Engineer: The target is a bacterial NADH-quinone oxidoreductase, possibly just one domain: MGLSEPLARVAAEARARFGGALLAVETDRGELTLRVGSRDLLALLAWARGAGFPMLTDISGVDGLGLGWQPRFRVSYHLLSLEQGQRLRVQADTAEDAAGPSLPTVTGLWPLADWNEREVWDLMGIRFTEHPDLRRILLHEDYALGHPLRKDVPTRGIHDDNR

The starting design is a 69-residue minibinder: SDRERRRRARRRFLRRFRALKRRFRDAVDRATREIANFSKREFRRIAFRAQDRFIRELRRLTRAYEAAR

In silico complex, binder last:
Amino acid sequence: MGLSEPLARVAAEARARFGGALLAVETDRGELTLRVGSRDLLALLAWARGAGFPMLTDISGVDGLGLGWQPRFRVSYHLLSLEQGQRLRVQADTAEDAAGPSLPTVTGLWPLADWNEREVWDLMGIRFTEHPDLRRILLHEDYALGHPLRKDVPTRGIHDDNR
Amino acid sequence: SDRERRRRARRRFLRRFRALKRRFRDAVDRATREIANFSKREFRRIAFRAQDRFIRELRRLTRAYEAAR
């Protein structure tokens, strides 16, 4: 299934505006995915919101360990056009450093993202920088013992050690 | 213990939050599949009402979590 004309125009505009910052532009079953690195995520999402996709419907983490992804983790942002009902997926590669995978918070664009980002942190261990409630959680220091949806962590052995 | 209580509260919150997200997603997906039956104004209203319901229920869920942990 190919892209609708509105989504084809969105893809063309994204390529023109973001160029080499786009790591991939993918189509699957009529859904458009725009993939970027962590440095370009906020700019791309701000653009997409203004380009007709104002509603964020979901944020989900993806562990690419079994797929050999480098970086290992991605986060998908699912956006909805309120004019046409079209869906757009933005997928971000995490930044990787000694503290683990991270992305910038998108709560400045969608305050509701706060709780989705907490869910992704709890399940995948992806940090969202500048997130106010993640700072409070991180101050307890015990959460590093496991993230239940990582593919190398047994679900029965996962625990949360808050002090 | 307090640690065990906090763990139970956190697990319950996450389970309920995921269920709430599914209901929100399903409501939006239903409206989208039927978009030909709605004016642009009607579709927008349905989508925002689904989001408003999600926000209200999430606030209720958050208060229950804070009280239980």

How does it sit?

Analyst: All structures and binding outcomes here are computed, not measured. The binder uses two helices. On the first, F13, L14 and F17 cover a helical target patch around W115 and E119, while F24 and V28 reach the target's strands. Binder R10 forms a salt bridge with target D122, and binder K21 with D58 and E119. The second helix runs past target L82, M55, L112 and W115.

Engineer: What is the predicted effect of V28Y on binding?

Analyst: Decline, a large one. Binder V28 rests against L80 on a target strand, and with tyrosine there the model finds no reliable placement for the binder. The ring is probably too bulky for the space.

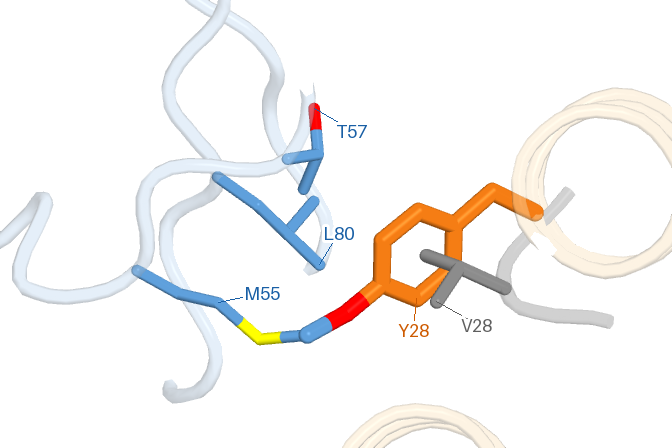
V28Y near target M55, T57 and L80, with the old side chain gray, the new one orange and target residues blue. Only one of the repeated predictions is pictured each time, with dashes for its possible hydrogen bonds; the text counts only contacts that most of the models share.

Engineer: Is R6Q predicted to weaken or strengthen the association?

Analyst: Neither. Position 6, early in the first helix, makes no lasting contact as arginine or glutamine, so its charge seems dispensable. The binder moves and its F54 leaves target L112, at no apparent cost.

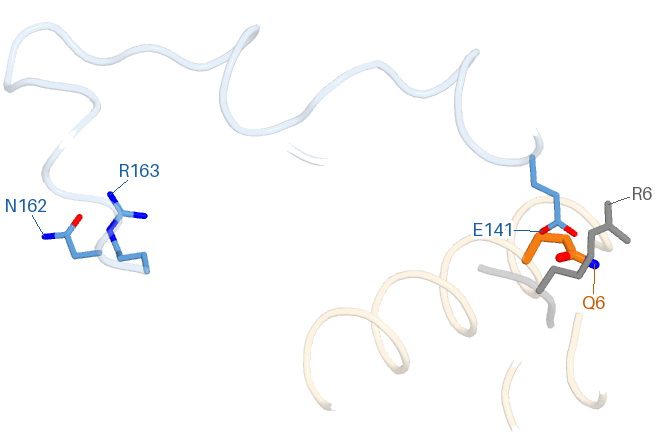
R6Q with target E141, N162 and R163.

Engineer: What do F17L and F54A together do to the modelled grip?

Analyst: They weaken it greatly. Binder F17 lies across target W115, N116 and E119, and F54 meets L112 from the second helix. Both mutations remove hydrophobic surface, which may be why the mutant has no dependable docking, but their shares can't be separated.

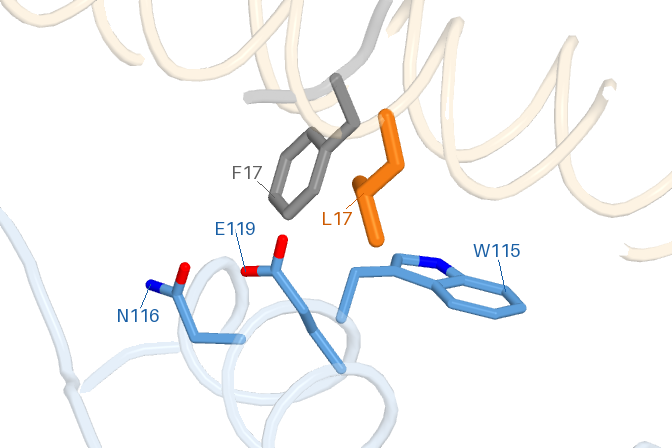
F17L with target W115, N116 and E119.

Engineer: Quick check on L14I with Q51N: predicted gain, loss or wash?

Analyst: Loss. Binder L14 leans on target E119 and D122, and Q51 on M55. The mutant's placement is uncertain. Isoleucine branches closer to the backbone and asparagine is a carbon shorter, so either could spoil the fit.

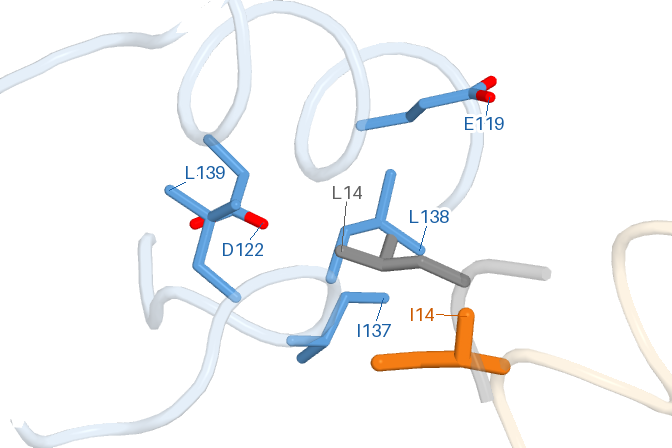
L14I with target E119, D122 and L138.

Engineer: Is R44F expected to outperform the best design so far?

Analyst: No, it underperforms. R44, on the binder's second helix, lies against L82 in a target loop. Phenylalanine might seem a natural partner for leucine, yet no convincing complex emerges. With acidic E83 next along the target, a flexible, positive side chain may suit better.

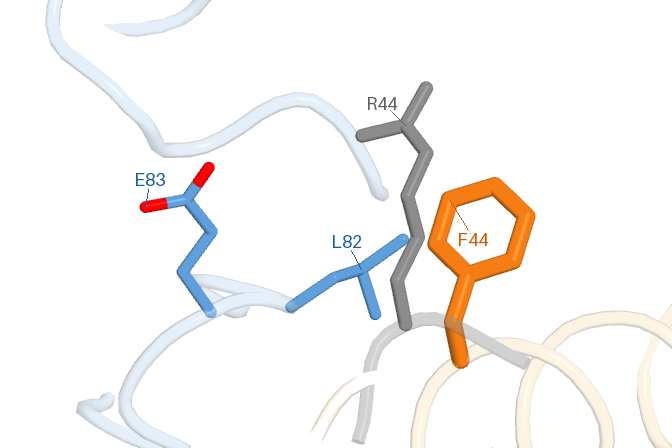
R44F with target L82 and E83.

Engineer: A verdict on the computed effect of F24Y with T62R?

Analyst: Decline. Binder F24 covers target M55 and T57, and T62 touches W115. The mutant adds a hydroxyl at one site and a long, charged side chain at the other. Its docking is too uncertain to show which is unwelcome.

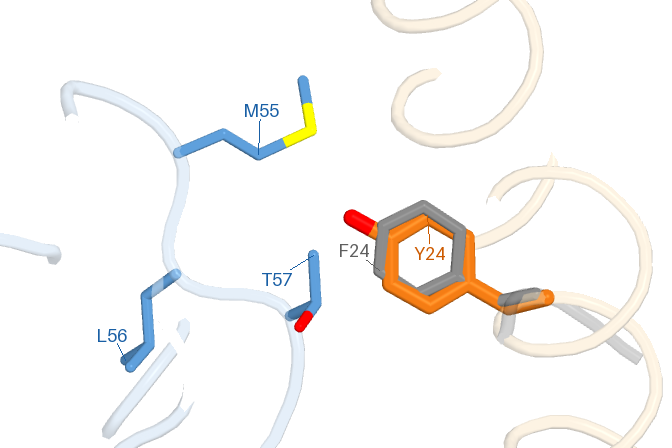
F24Y with target M55, L56 and T57, the mutant laid onto the earlier design's pose.

Engineer: Does R6Q with R10N weaken or strengthen the predicted association?

Analyst: Neither. Binder position 6 still has no regular partner, while position 10 trades its salt bridge with target D122 for contact with L138. The binder repositions, taking its L14 off target E119 and bringing its R69 near the like-charged target R135. That salt bridge appears to be replaceable.

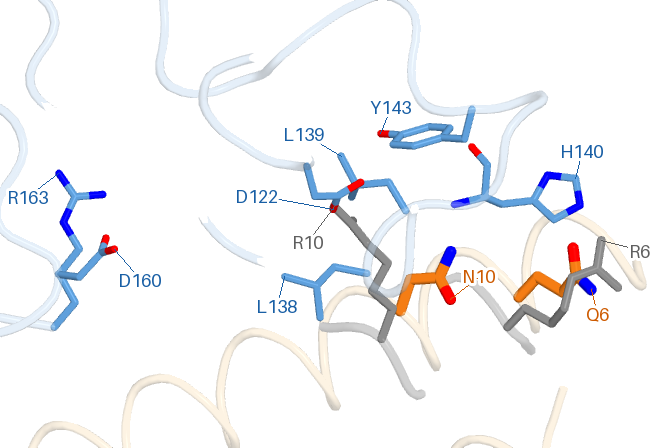
R10N and R6Q with target D122, L138 and R163.

Engineer: Do K21M and R44Y loosen or tighten the modelled grip?

Analyst: They loosen it sharply, leaving no trustworthy arrangement. Methionine cannot make binder K21's salt bridges to target D58 and E119, and tyrosine again puts a ring where R44 met target L82. Both remove positive charge near acidic groups, so both are suspects.

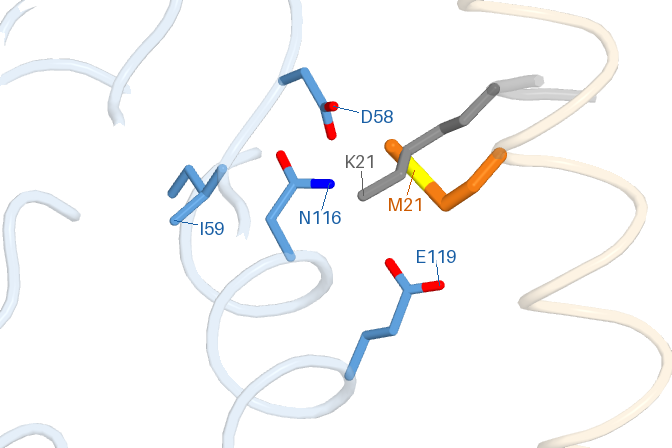
K21M with target D58, N116 and E119.

Engineer: R10Y with K21R: computed gain, loss or wash?

Analyst: Wash. The binder resettles, with Y10 hydrogen bonding to target D122 and touching L139 and Y143. Binder R21 keeps the salt bridges to D58 and E119. Position 10 can evidently hold a ring, and arginine can stand in for lysine in this setting.

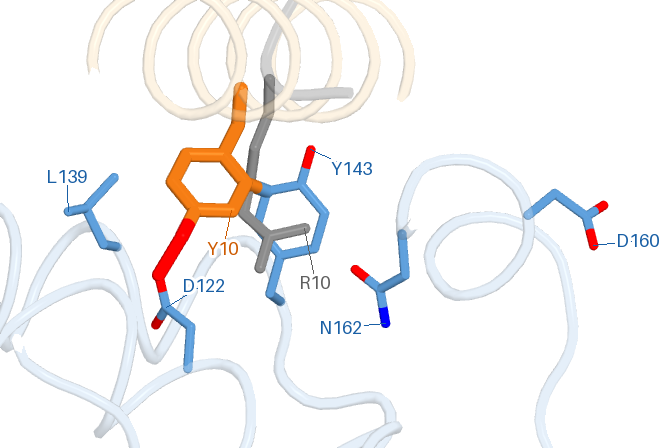
R10Y with target D122, L139 and Y143.

Engineer: Is F13L predicted to beat the best design so far?

Analyst: Yes, and it takes over that role. Leucine keeps the first helix's contact with target W115, and its smaller size may let the binder seat differently. Binder R10 now pairs with target E141, R25 reaches D58, and Q51 meets L112 as F54 leaves it.

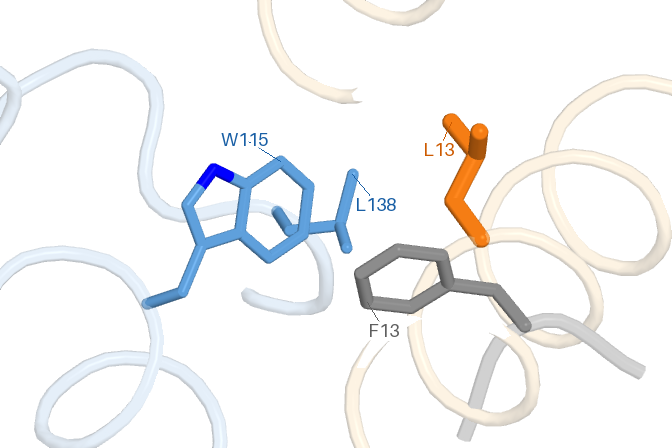
F13L with target W115 and L138.

Engineer: With L13 carried forward, how would you sum up the prediction for F17D with K21Y?

Analyst: A steep decline. Aspartate replaces the binder's ring over target W115, N116 and E119, putting negative charge beside a glutamate. Tyrosine gives up K21's salt bridges to D58 and E119. Either plausibly explains why the model cannot place the mutant with confidence.

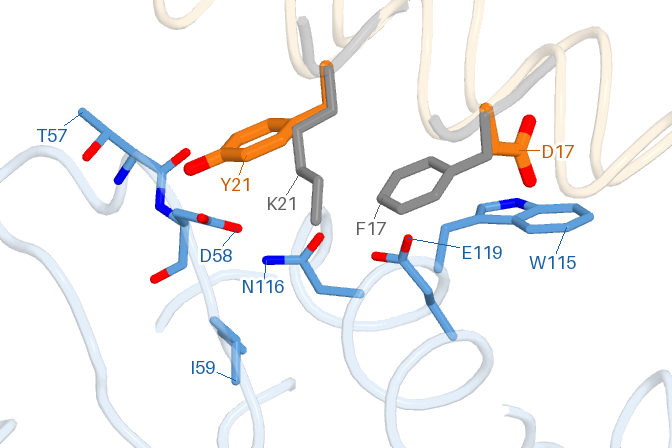
K21Y and F17D with target D58, W115 and E119, the mutant laid onto the earlier design's pose.

Engineer: Is F24L with A47S expected to weaken or strengthen the association?

Analyst: It weakens it greatly. Binder F24 and A47 meet target M55 from different helices, and F24 also touches T57. No credible docking remains. A smaller side chain at 24 and a polar one at 47 may leave that methionine poorly covered.

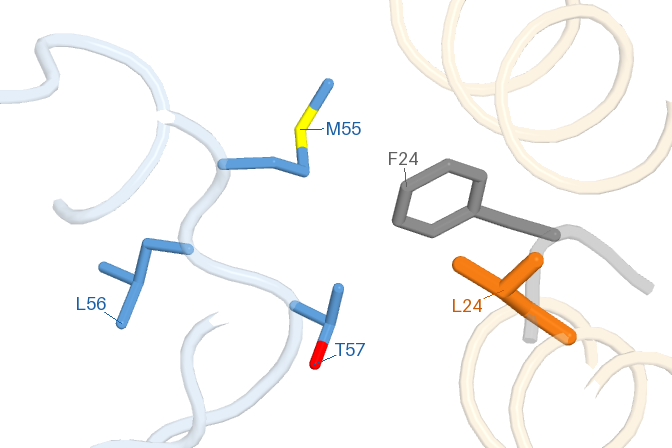
F24L with target M55, L56 and T57.

Engineer: How does the predicted grip respond to R10F with A47I?

Analyst: It strengthens, making this the best design so far. Binder position 10 exchanges target L138, L139 and the E141 salt bridge for W121 and I137. Where alanine touched only M55, I47 also reaches L80 and L82. Binder R11 gains a salt bridge with D122, though E66 approaches the similarly charged target D133. Added hydrophobic contact probably helps, but neither mutation can claim the credit alone.

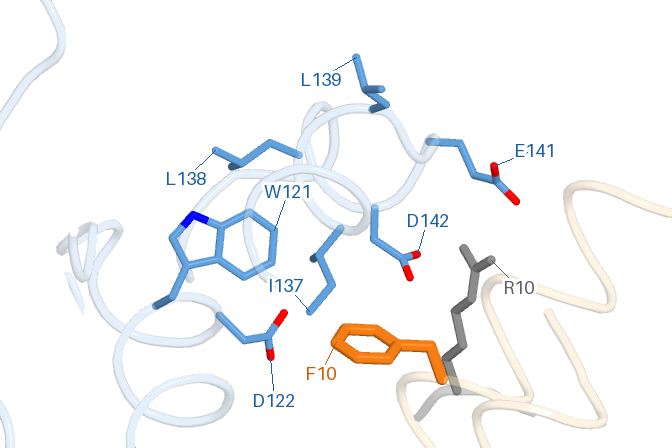
R10F with target W121, I137 and E141.

Engineer: Keeping those two, is K21R with V28A a modelled gain, loss or wash?

Analyst: Loss. Binder R21 preserves the salt bridges to target D58 and E119. V28 only grazes T57, L80 and R87, and alanine no longer reaches T57. Since K21R was tolerated alongside R10Y, suspicion leans toward V28A, though the contacts change too little to settle it.

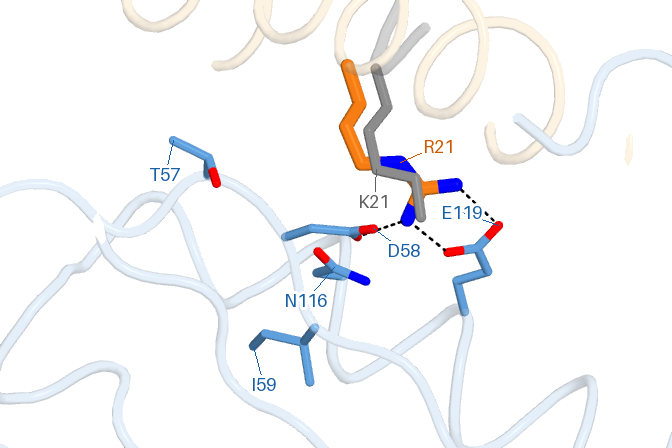
K21R with target D58, N116 and E119.

Engineer: Is E4T with R11I predicted to outperform the best design so far?

Analyst: No, it falls short. Binder position 4 stays clear of the target either way, but I11 loses arginine's salt bridge to D122 and finds no substitute. Binder L13 and L14 come off W115, and L14 off R118, although F10 gains L138 and V28 closes on L80. The lost charge pair is the likelier cause.

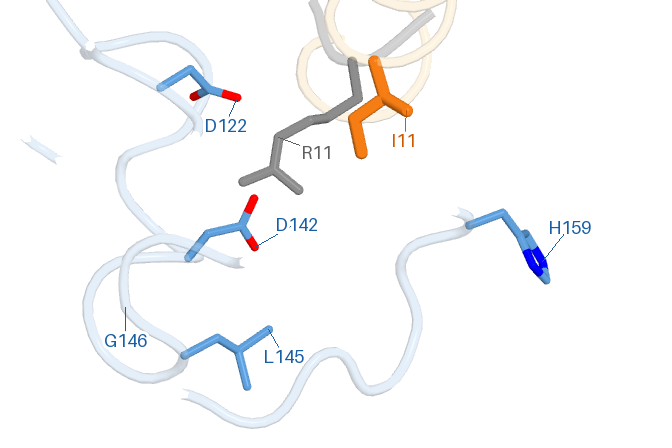
R11I with target D122, D142 and L145.

Engineer: What is predicted for F17Y with R25L?

Analyst: Improvement, so this becomes the best design so far. Binder Y17 keeps the ring contacts with target W115, N116 and E119 and adds hydrogen bonds to N116, including its backbone. L25 gives up a salt bridge to target D58 but lies against both T57 and D58. Either the new hydrogen bonds or the leucine's fit could be responsible.

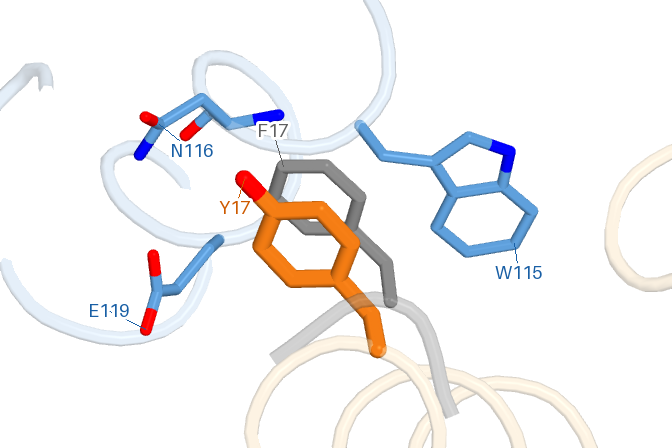
F17Y with target W115, N116 and E119.

Engineer: On that design, does L13Y weaken or strengthen the computed association?

Analyst: It weakens it. Both side chains touch target W115, so the contacts don't explain the difference. Since leucine also beat phenylalanine at this binder position, a ring may simply fit less well.

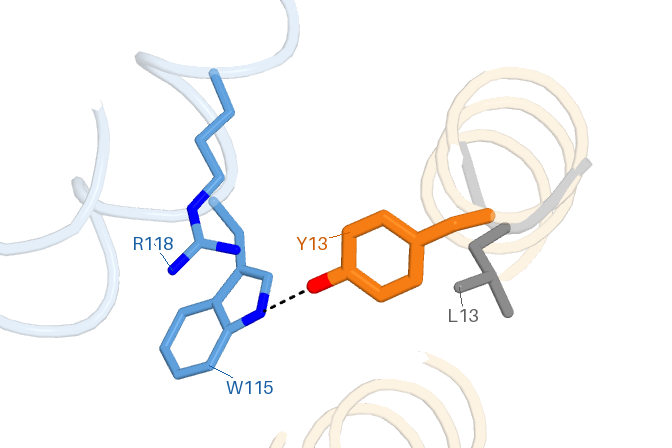
L13Y with target W115 and R118, the old binder laid onto the new pose.

Engineer: And what do L14S and I55V do to the expected grip?

Analyst: They weaken it. Binder L14 spans target W115, R118, E119 and D122, whereas serine offers only a hydrogen bond to D122. The salt bridges from binder R11 to D122 and R18 to E119 also disappear. V55 still touches target L112, so the serine looks more responsible, though it isn't isolated.

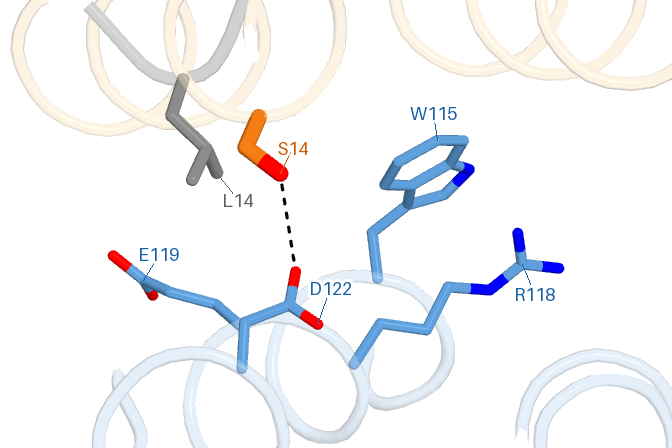
L14S with target W115, R118, E119 and D122.

Engineer: Which design comes out best overall?

Analyst: The one carrying R10F, F13L, F17Y, R25L and A47I: SDRERRRRAFRRLLRRYRALKRRFLDAVDRATREIANFSKREFRRIIFRAQDRFIRELRRLTRAYEAAR

It is predicted to bind far better than the start, with a confidently modelled interface.

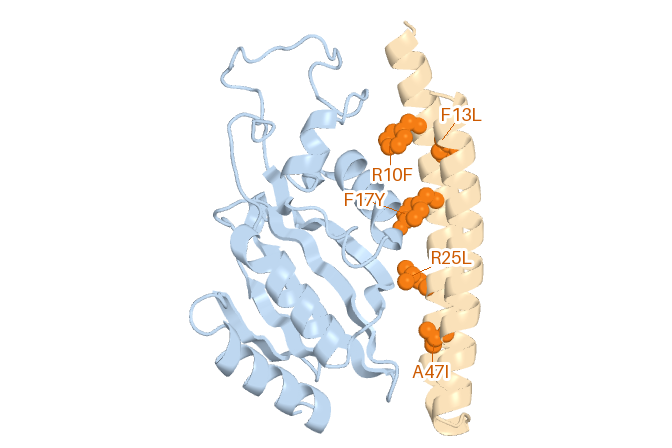
The whole final complex, with the target pale blue, the binder pale orange and side chains that differ from the start as orange spheres.

Engineer: So what does this target want from a binder?

Analyst: The predictions favor hydrophobic cover over two patches, supported by salt bridges. On the helical patch around target W115, that means leucines at binder 13 and 14 and a ring at 17, with tyrosine able to hydrogen bond to N116. Binder F10 extends the cover to W121, while F54, I55, L58, L61 and Y65 line L112 and W115.

On the target's strands and neighboring loop, they favor binder F24 and L25 at T57, a modest valine at 28, and I47, flanked by F43 and F48, over M55, L80 and L82. Positive side chains suit the acidic groups: binder R11 for D122, R18 for E119, K21 for D58 and E119, and K40 and R44 for E83.

The predictions argue most directly against rings at binder 13, 28 and 44. Paired mutations also caution against shrinking 14, 17 or 24, making 47 polar, or removing the charge at 11 or 21.